# Mutating a minibinder against a Microbacterium DUF2087 protein

The starting design was a helical minibinder of 94 residues, set against a DUF2087 domain-containing protein from an unclassified Microbacterium.

Target sequence, possibly a single domain: MSSPRPRGPERFLDSDGRIDRYPAQAAGRLAVLRHVAGRAFSPDTVLRERDVNEQLEPDAPNGDVAVLRRYLVDHGLLRRTASGSEHVRTHE

Starting binder: PNYSKQDIRFLNDLGPEERREALLINELVYSASEKFRSEYPIEISDEELSYELEMLVYDIAEDEDAPFTYEDLYEMEEDEIVDILVERLNEYLQ

Backbone model:
Amino acid sequence: MSSPRPRGPERFLDSDGRIDRYPAQAAGRLAVLRHVAGRAFSPDTVLRERDVNEQLEPDAPNGDVAVLRRYLVDHGLLRRTASGSEHVRTHE
Amino acid sequence: PNYSKQDIRFLNDLGPEERREALLINELVYSASEKFRSEYPIEISDEELSYELEMLVYDIAEDEDAPFTYEDLYEMEEDEIVDILVERLNEYLQ
Repeated sequence: MSSPRPRGPERFLDSDGRIDRYPAQAAGRLAVLRHVAGRAFSPDTVLRERDVNEQLEPDAPNGDVAVLRRYLVDHGLLRRTASGSEHVRTHE
Repeated sequence: PNYSKQDIRFLNDLGPEERREALLINELVYSASEKFRSEYPIEISDEELSYELEMLVYDIAEDEDAPFTYEDLYEMEEDEIVDILVERLNEYLQ
């Protein structure tokens, strides 16, 4: 008898911790994205987009870092600074 | 079901088959959520309910002993799938 699958966001990650697929429901996606953002960034860290991409690369499904970054911004976990050249992880 | 701007953007990023599957899951979760609330007086947020119902869809699709498969999502009557989800969710929350 195999062990029950985890009920947390880790179930959507592969064995390397990369996102395997995004959930269809917003609640599930937010849980996965929170997990990734918390792992990738410290709160209030200011990063250039290049640095954000580098930190997200290990997590992005199919290497699509731009989509992952956009979802983090869309869900309020990462915000673009006023200058537009940098991103700041939120406390969410 | 109401879709947020973020949900619409997500769905638009998907290829046609992935979008069809996501829309089907969304419909199943909505229907099961309404039925669960009508049958059980358990206090649970909309967010937690939608999360747990979607997890059950994936649990069942990945379980060899499950009453339906991913292919069955396209072939079974919605009411049959919804009944299974509601019963499993109630068992899980006990």

Binder helix 1 lay against target Arg29, Arg70, Tyr71 and Asp74, and helix 2 touched target Arg21, Ala24 and Gln25. Helix 3 met the target's 23–25 loop and Phe12, and offered carboxylates to target Arg5, Arg7 and Arg11.

All structures were computer models, and all effects on binding were predicted from them, not measured. Each design was built on, and compared with, the best so far, called the template.

## Tyr70→Arg

The predicted effect of Tyr70→Arg on affinity was negligible, and the template stood. The tyrosine had only grazed target Arg21. Arginine brought a like charge near that residue, apparently tolerable at the interface's edge.

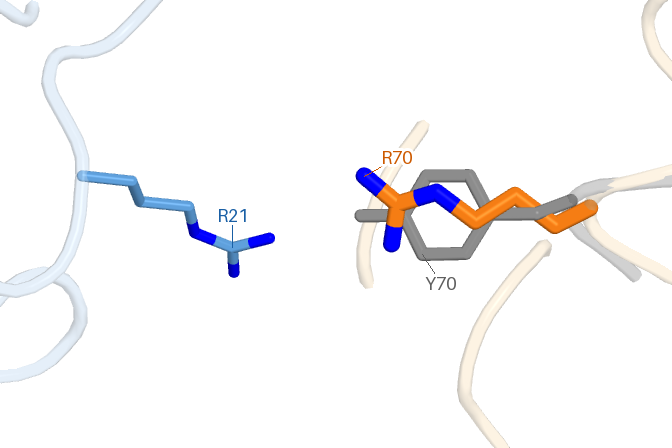
Tyr70→Arg beside target Arg21, with the old side chain gray, the new one orange and target residues blue. Only one of the repeated predictions is pictured each time, with dashes for its possible hydrogen bonds; the description keeps to bonds found in a majority of the models.

## Asp13→Glu + Glu21→Gln + Asn26→Asp

In the models, Asp13→Glu + Glu21→Gln + Asn26→Asp left affinity lower and was dropped. Glu13 kept the salt bridge to target Arg70 and hydrogen bond to target Tyr71, but no longer packed against that ring. Neutral Gln21 lost the bridge to target Arg21, while Asp26 still bonded to target Gln25. Either loss may have mattered.

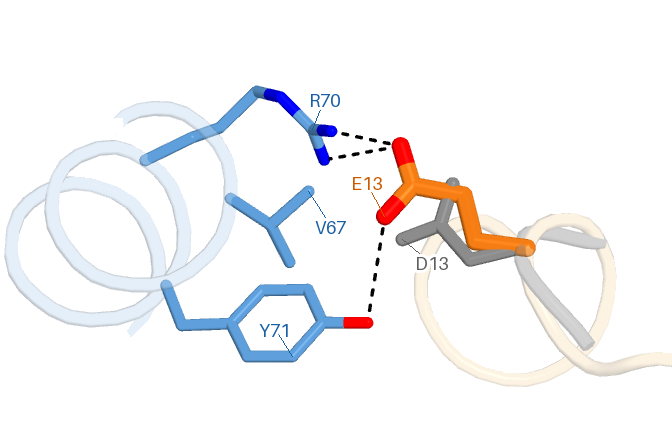
Asp13→Glu with target Val67, Arg70 and Tyr71.

## Phe10→Tyr + Asn26→Asp + Asp59→Glu

Introduced together, Phe10→Tyr + Asn26→Asp + Asp59→Glu were a predicted setback for binding and were not kept. Tyr10 hydrogen-bonded to the backbone of target Tyr22 but left target Tyr71, perhaps a poor trade for aromatic packing. Asp26 and Glu59 retained their target partners, Gln25 and Arg11.

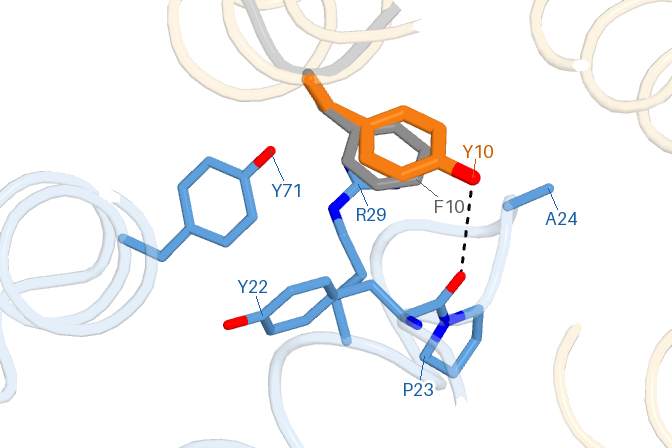
Phe10→Tyr with target Tyr22, Ala24, Arg29 and Tyr71.

## Glu62→Asp

Adding Glu62→Asp was expected to make binding no different, so the template remained. The shorter acid lost its salt bridges to target Arg5 and Arg11, suggesting that these contributed little in this pose.

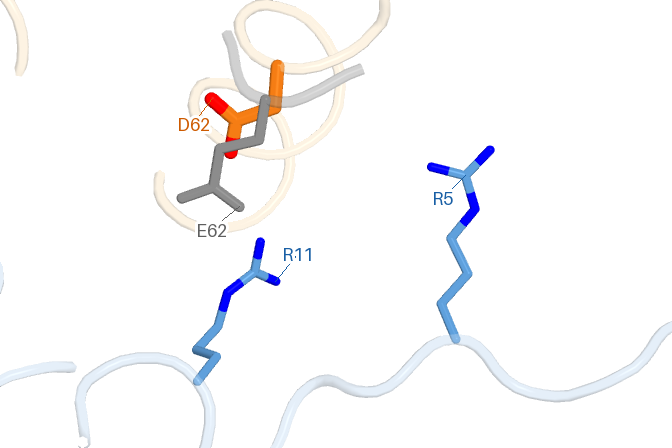
Glu62→Asp with target Arg5 and Arg11.

## Gln6→Arg

The computed effect of Gln6→Arg on affinity was beneficial, and this design became the template. Glutamine had rested on target Asp74; the longer arginine also reached target His75, and binder Glu47 settled against target Ala27. The added packing presumably outweighed a like charge near target Arg29.

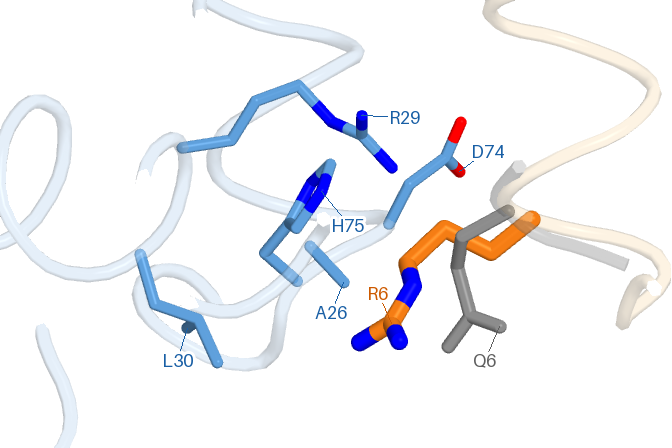
Gln6→Arg with target Arg29, Asp74 and His75.

## Arg9→Lys + Phe10→Gln + Glu52→Tyr

Arg9→Lys + Phe10→Gln + Glu52→Tyr appeared to leave modelled affinity lower and was discarded. Lys9 gave up the salt bridge to target Asp74, and Tyr52 that to target Arg7. Gln10 hydrogen-bonded to target Arg29 but lost the phenyl ring's contact with target Tyr22. These costs could not be separated.

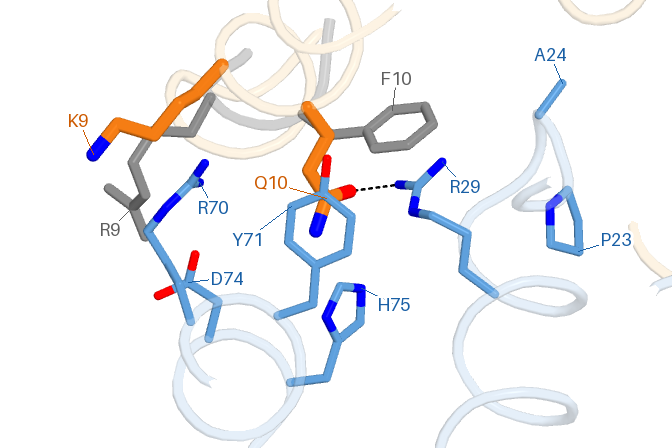
Phe10→Gln and Arg9→Lys with target Arg29, Tyr71 and Asp74.

## Glu47→Ser + Glu52→Met + Tyr92→Arg

In this binder, Glu47→Ser + Glu52→Met + Tyr92→Arg was a neutral change for predicted binding and was not adopted. Ser47 scarcely reached target Ala27, Met52 lost the bridge to target Arg7, and Arg92 replaced packing on that arginine with a nearby like charge. The contacts did not explain this tolerance.

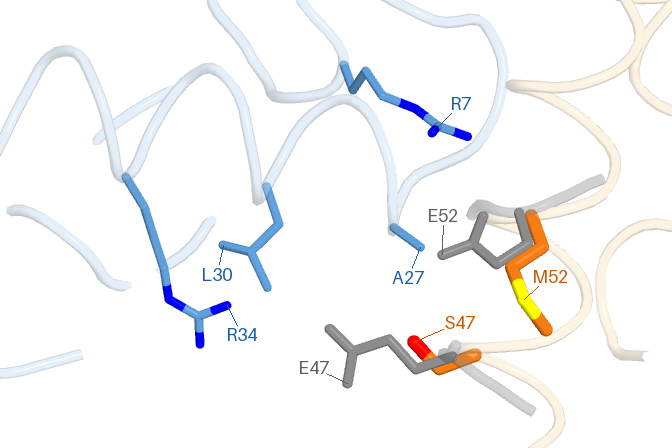
Glu47→Ser and Glu52→Met with target Arg7 and Ala27.

## Glu47→Gln + Ser50→Asn + Tyr51→Phe

Adding Glu47→Gln + Ser50→Asn + Tyr51→Phe was predicted to weaken binding, and the template stayed. Gln47 still lay on target Ala27, and position 50 remained marginal. Without a hydroxyl, Phe51 lost the hydrogen bond to target Arg7's backbone and moved from target Ala27 toward Gly8. That bond had also vanished in the preceding, neutral design, so its loss alone seemed an insufficient explanation.

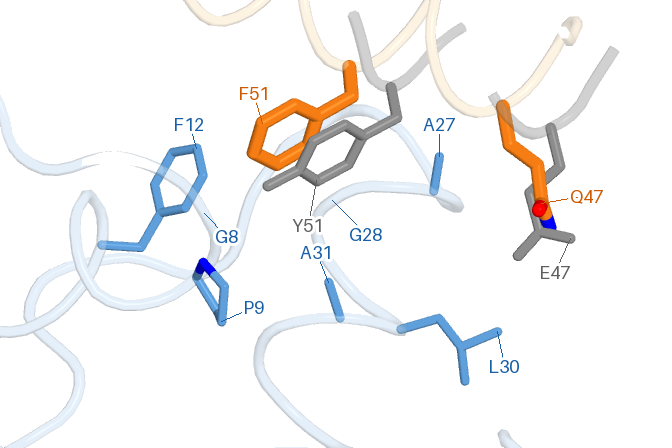
Tyr51→Phe and Glu47→Gln with target Gly8, Ala27 and Gly28.

## Tyr3→Trp + Asp13→Ser + Leu14→Phe

The predicted effect of Tyr3→Trp + Asp13→Ser + Leu14→Phe was favorable, giving a new template with a shifted pose. Positions 3 and 14 had lacked steady contacts. Trp3 now packed against target Tyr22 and Ala24, bonding to the latter's backbone, while Phe14 covered target residues 19–22 and Pro61. Ser13 exchanged target Arg70 and Tyr71 for Pro61, Asn62 and Asp64. Burying more surface under large rings plausibly helped, though no mutation could be credited alone.

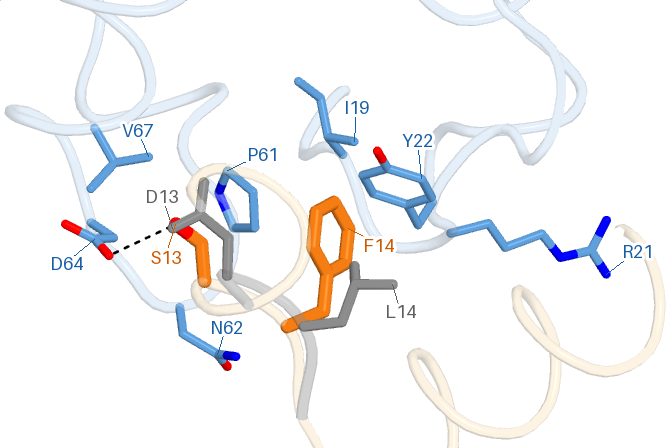
Asp13→Ser and Leu14→Phe with target Ile19, Tyr22, Pro61 and Asp64, the old binder laid onto the new pose.

## Met55→Ala + Glu62→Tyr

The models suggested that Met55→Ala + Glu62→Tyr left affinity far lower, and it was rejected. Ala55 still touched target Arg11 and Phe12, but with much less side chain to bury. Tyr62 lost the glutamate's bridge to target Arg21. The pose shifted, and binder Trp3 came away from target Tyr22 and Ala24.

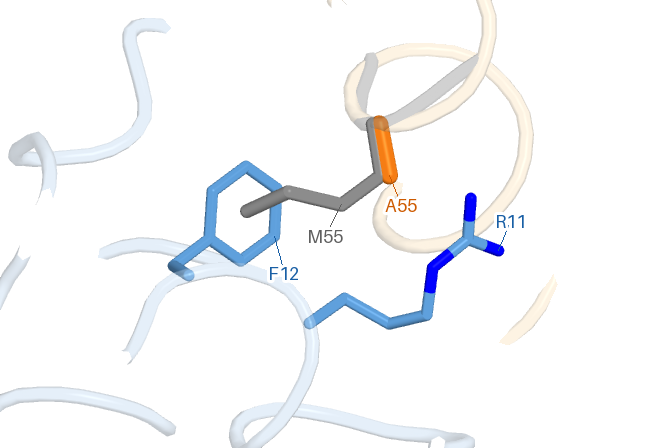
Met55→Ala with target Arg11 and Phe12, the old binder laid onto the new pose.

## Ser13→Tyr + Met55→Tyr

Introducing Ser13→Tyr + Met55→Tyr was a severe setback for predicted binding, and the template was retained. Ser13 had fitted against target Pro61 and Asp64, and Met55 against target Arg11 and Phe12. Either ring may have been too bulky, but no reliable bound structure emerged to show this.

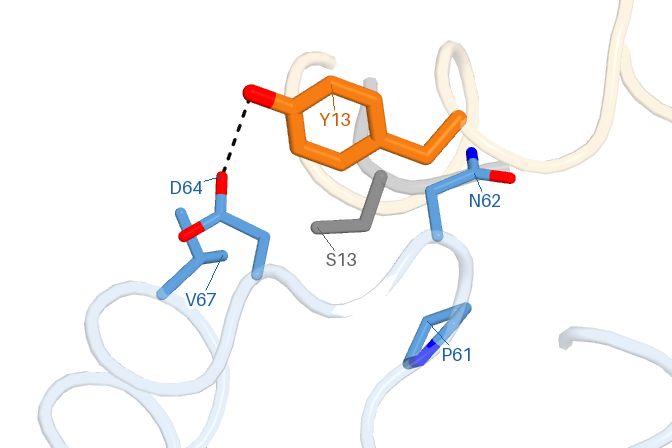
Ser13→Tyr with target Pro61, Asn62, Asp64 and Val67.

## Phe14→Glu

Adding Phe14→Glu was expected to make binding much weaker, so Phe14 stayed. Glutamate still touched target Tyr22 and Pro61 but left Ile19, Asp20 and Arg21, and binder Trp3 and Leu11 also lost target Tyr22. The ring had probably held together a hydrophobic cluster ill suited to a carboxylate.

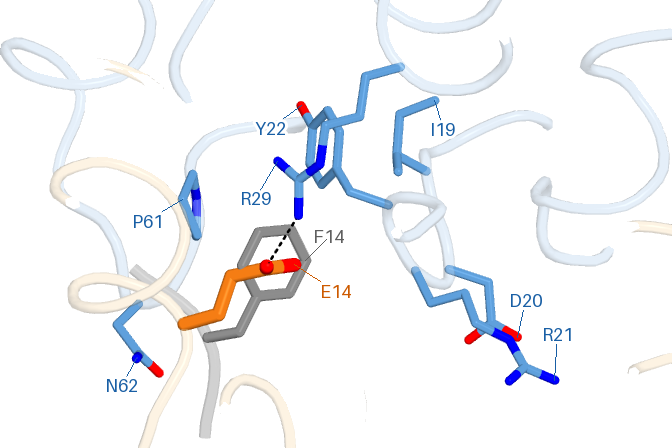
Phe14→Glu with target Ile19, Arg21, Tyr22 and Pro61.

## Glu21→Leu + Glu52→Asp

The computed effect of Glu21→Leu + Glu52→Asp on affinity was beneficial, and both were carried forward. Glu21 had by now only brushed target Arg21, and leucine made no steady contact. Asp52 preserved the bridge to target Arg7. Binder Arg6, Arg9 and Glu48 gained packing on target Tyr71, Val67 and Arg7, respectively, while other contacts lapsed, so the benefit may have been indirect.

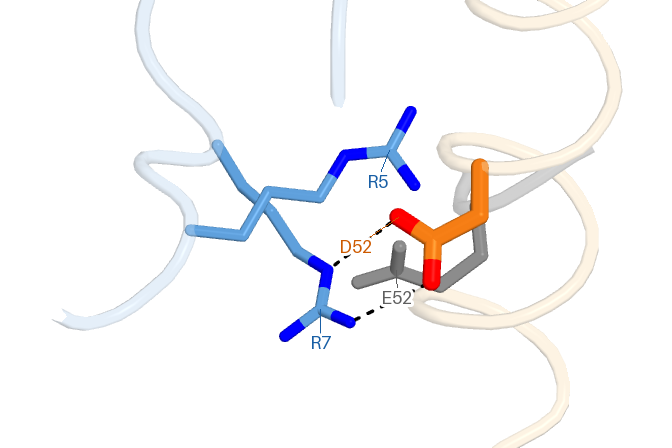
Glu52→Asp with target Arg5 and Arg7.

## Asp7→Glu + Ser13→Val + Ser50→Asn

Asp7→Glu + Ser13→Val + Ser50→Asn left modelled affinity far lower and was set aside. Glu7 kept the salt bridge to target Arg29 but lost hydrogen bonds to target Tyr22 and Tyr71. Val13 gained contact with target Val67 and Asn62 but lacked serine's bond to target Asp64. Asn50 stayed on target Gln25. The short polar side chains had probably fitted better.

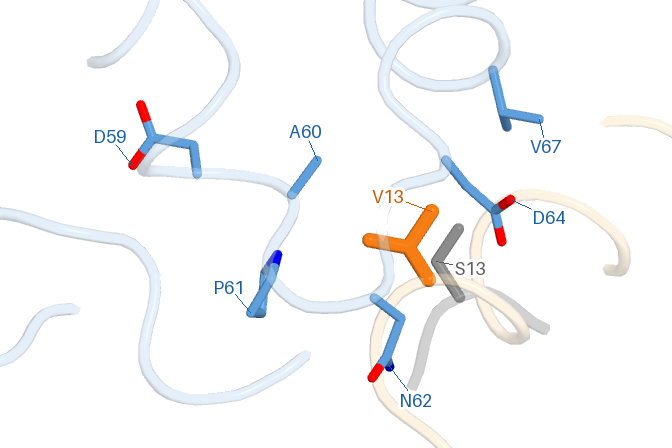
Ser13→Val with target Pro61, Asn62, Asp64 and Val67.

## Asp7→Glu + Phe14→Asn + Glu48→Arg

Together, Asp7→Glu + Phe14→Asn + Glu48→Arg were a major predicted setback and were not retained. Glu7 again kept only its bridge to target Arg29. Asn14 formed hydrogen bonds but lost target Ile19 and Pro61, and the charge reversal at 48 ended a bridge to target Arg7. The pose shifted and binder Trp3 lost its contacts; any of the mutations could have contributed.

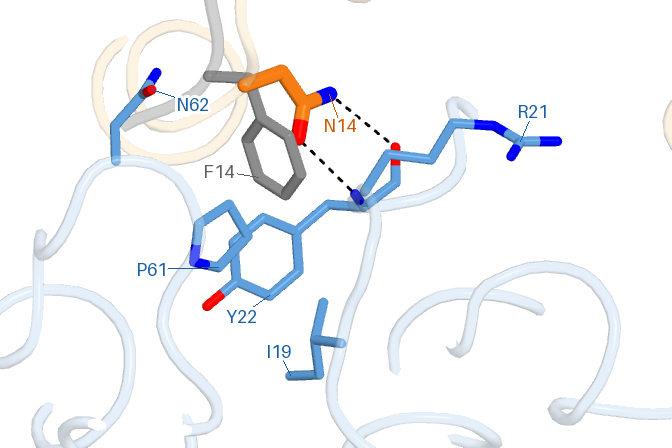
Phe14→Asn with target Ile19, Arg21, Tyr22 and Pro61.

## Ala22→Gly

Adding Ala22→Gly was predicted to weaken binding greatly, and the template stood. The alanine's methyl group had packed against target Tyr22, whereas glycine merely skimmed target Ala24. Binder Tyr51 and Tyr58 also lost target Phe12. A cavity, a more flexible helix 2, or both could account for this.

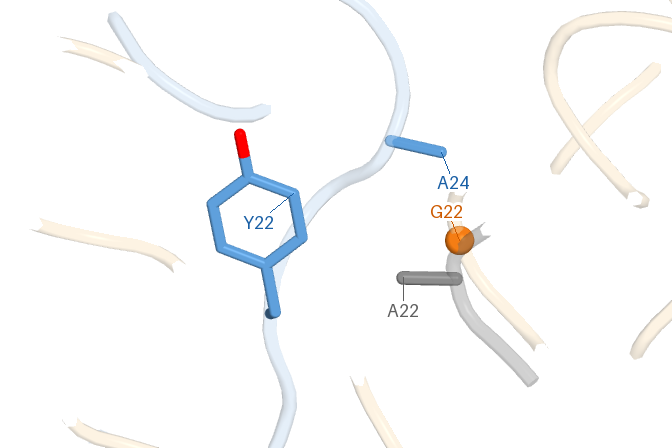
Ala22→Gly with target Tyr22 and Ala24.

## Glu54→Leu

The predicted effect of Glu54→Leu on affinity was strongly detrimental, so glutamate was kept. It had packed against target Phe12 and residues 23–25, hydrogen-bonding to the backbone of target Ala24 and Gln25. Leucine could accept no such bonds and only grazed target Ala31 in a different pose, suggesting that Glu54 anchored the binder.

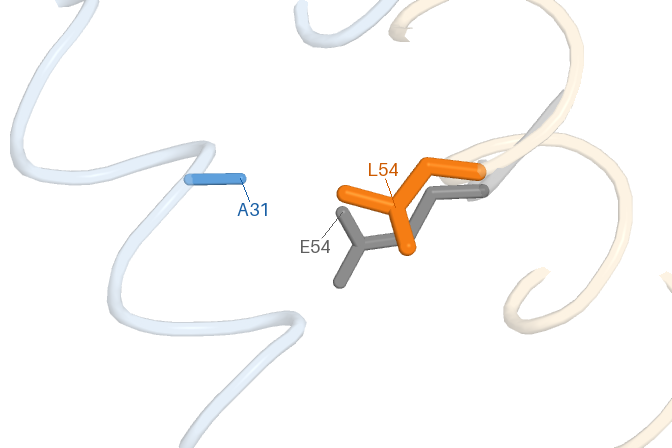
Glu54→Leu with target Ala31, the old binder laid onto the new pose.

## Trp3→Tyr + Arg6→Leu + Arg9→Lys

It appeared that Trp3→Tyr + Arg6→Leu + Arg9→Lys left predicted affinity where it was, and the template remained. Tyr3 preserved packing on target Tyr22 and the bond to target Ala24's backbone. Leu6 still lay on target Tyr71 and Asp74, losing the bridge to Asp74 but also the like charge near target Arg70, which may have balanced out. Lys9 largely withdrew from target Val67.

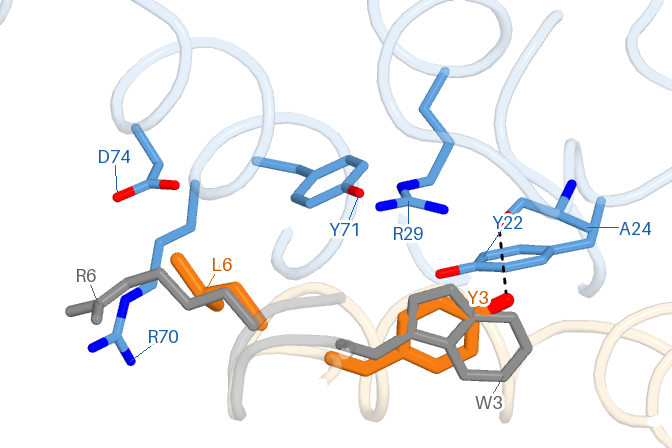
Trp3→Tyr and Arg6→Leu with target Tyr22, Ala24, Arg70, Tyr71 and Asp74.

## Asp7→Asn

Introduced alone, Asp7→Asn was a large setback for modelled binding and was rejected. The similarly sized amide kept the hydrogen bond to target Tyr71 but lost the bridge to target Arg29 and the backbone bond to target Tyr22. Binder Trp3 and Arg6 also lost contacts, implying that the charge helped position this end of the binder.

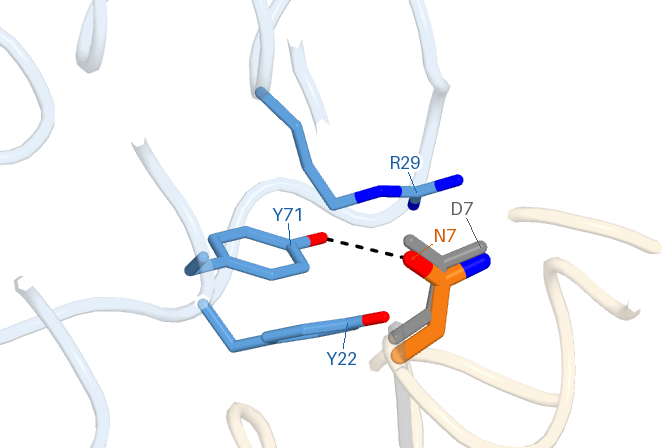
Asp7→Asn with target Tyr22, Arg29 and Tyr71.

## What the target favored

The best design carried Tyr3→Trp + Gln6→Arg + Asp13→Ser + Leu14→Phe + Glu21→Leu + Glu52→Asp. It was predicted to bind far better than the start, through a confidently modelled interface.

Final binder: PNWSKRDIRFLNSFGPEERRLALLINELVYSASEKFRSEYPIEISDEELSYDLEMLVYDIAEDEDAPFTYEDLYEMEEDEIVDILVERLNEYLQ

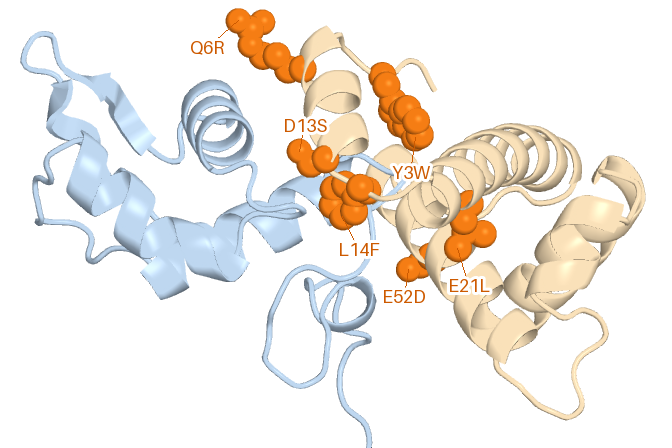
The final complex, with the target pale blue, the binder pale orange and side chains that differ from the start as orange spheres.

The predictions favored a hydrophobic cluster around target Tyr22, made of binder Phe10, Leu11, Phe14, Ala22 and an aromatic residue at 3. They also favored acids at two binder positions: Glu54 against the backbone of target Ala24 and Gln25, and Asp7 against target Arg29. Evidence from combined mutations supported a small hydroxyl-bearing residue at 13, facing target Asp64, and Tyr51 and Met55 over target Phe12. Binder positions 6, 9, 52 and 70 seemed more permissive, and salt bridges at the edges were sometimes dispensable.

The models argued against polar replacements for Phe14, glycine at 22, and removing the carboxylate at 7 or 54. Less certainly, they disfavored polar groups at 10, a longer acid at 7, larger residues at 13, and either shrinking or enlarging Met55.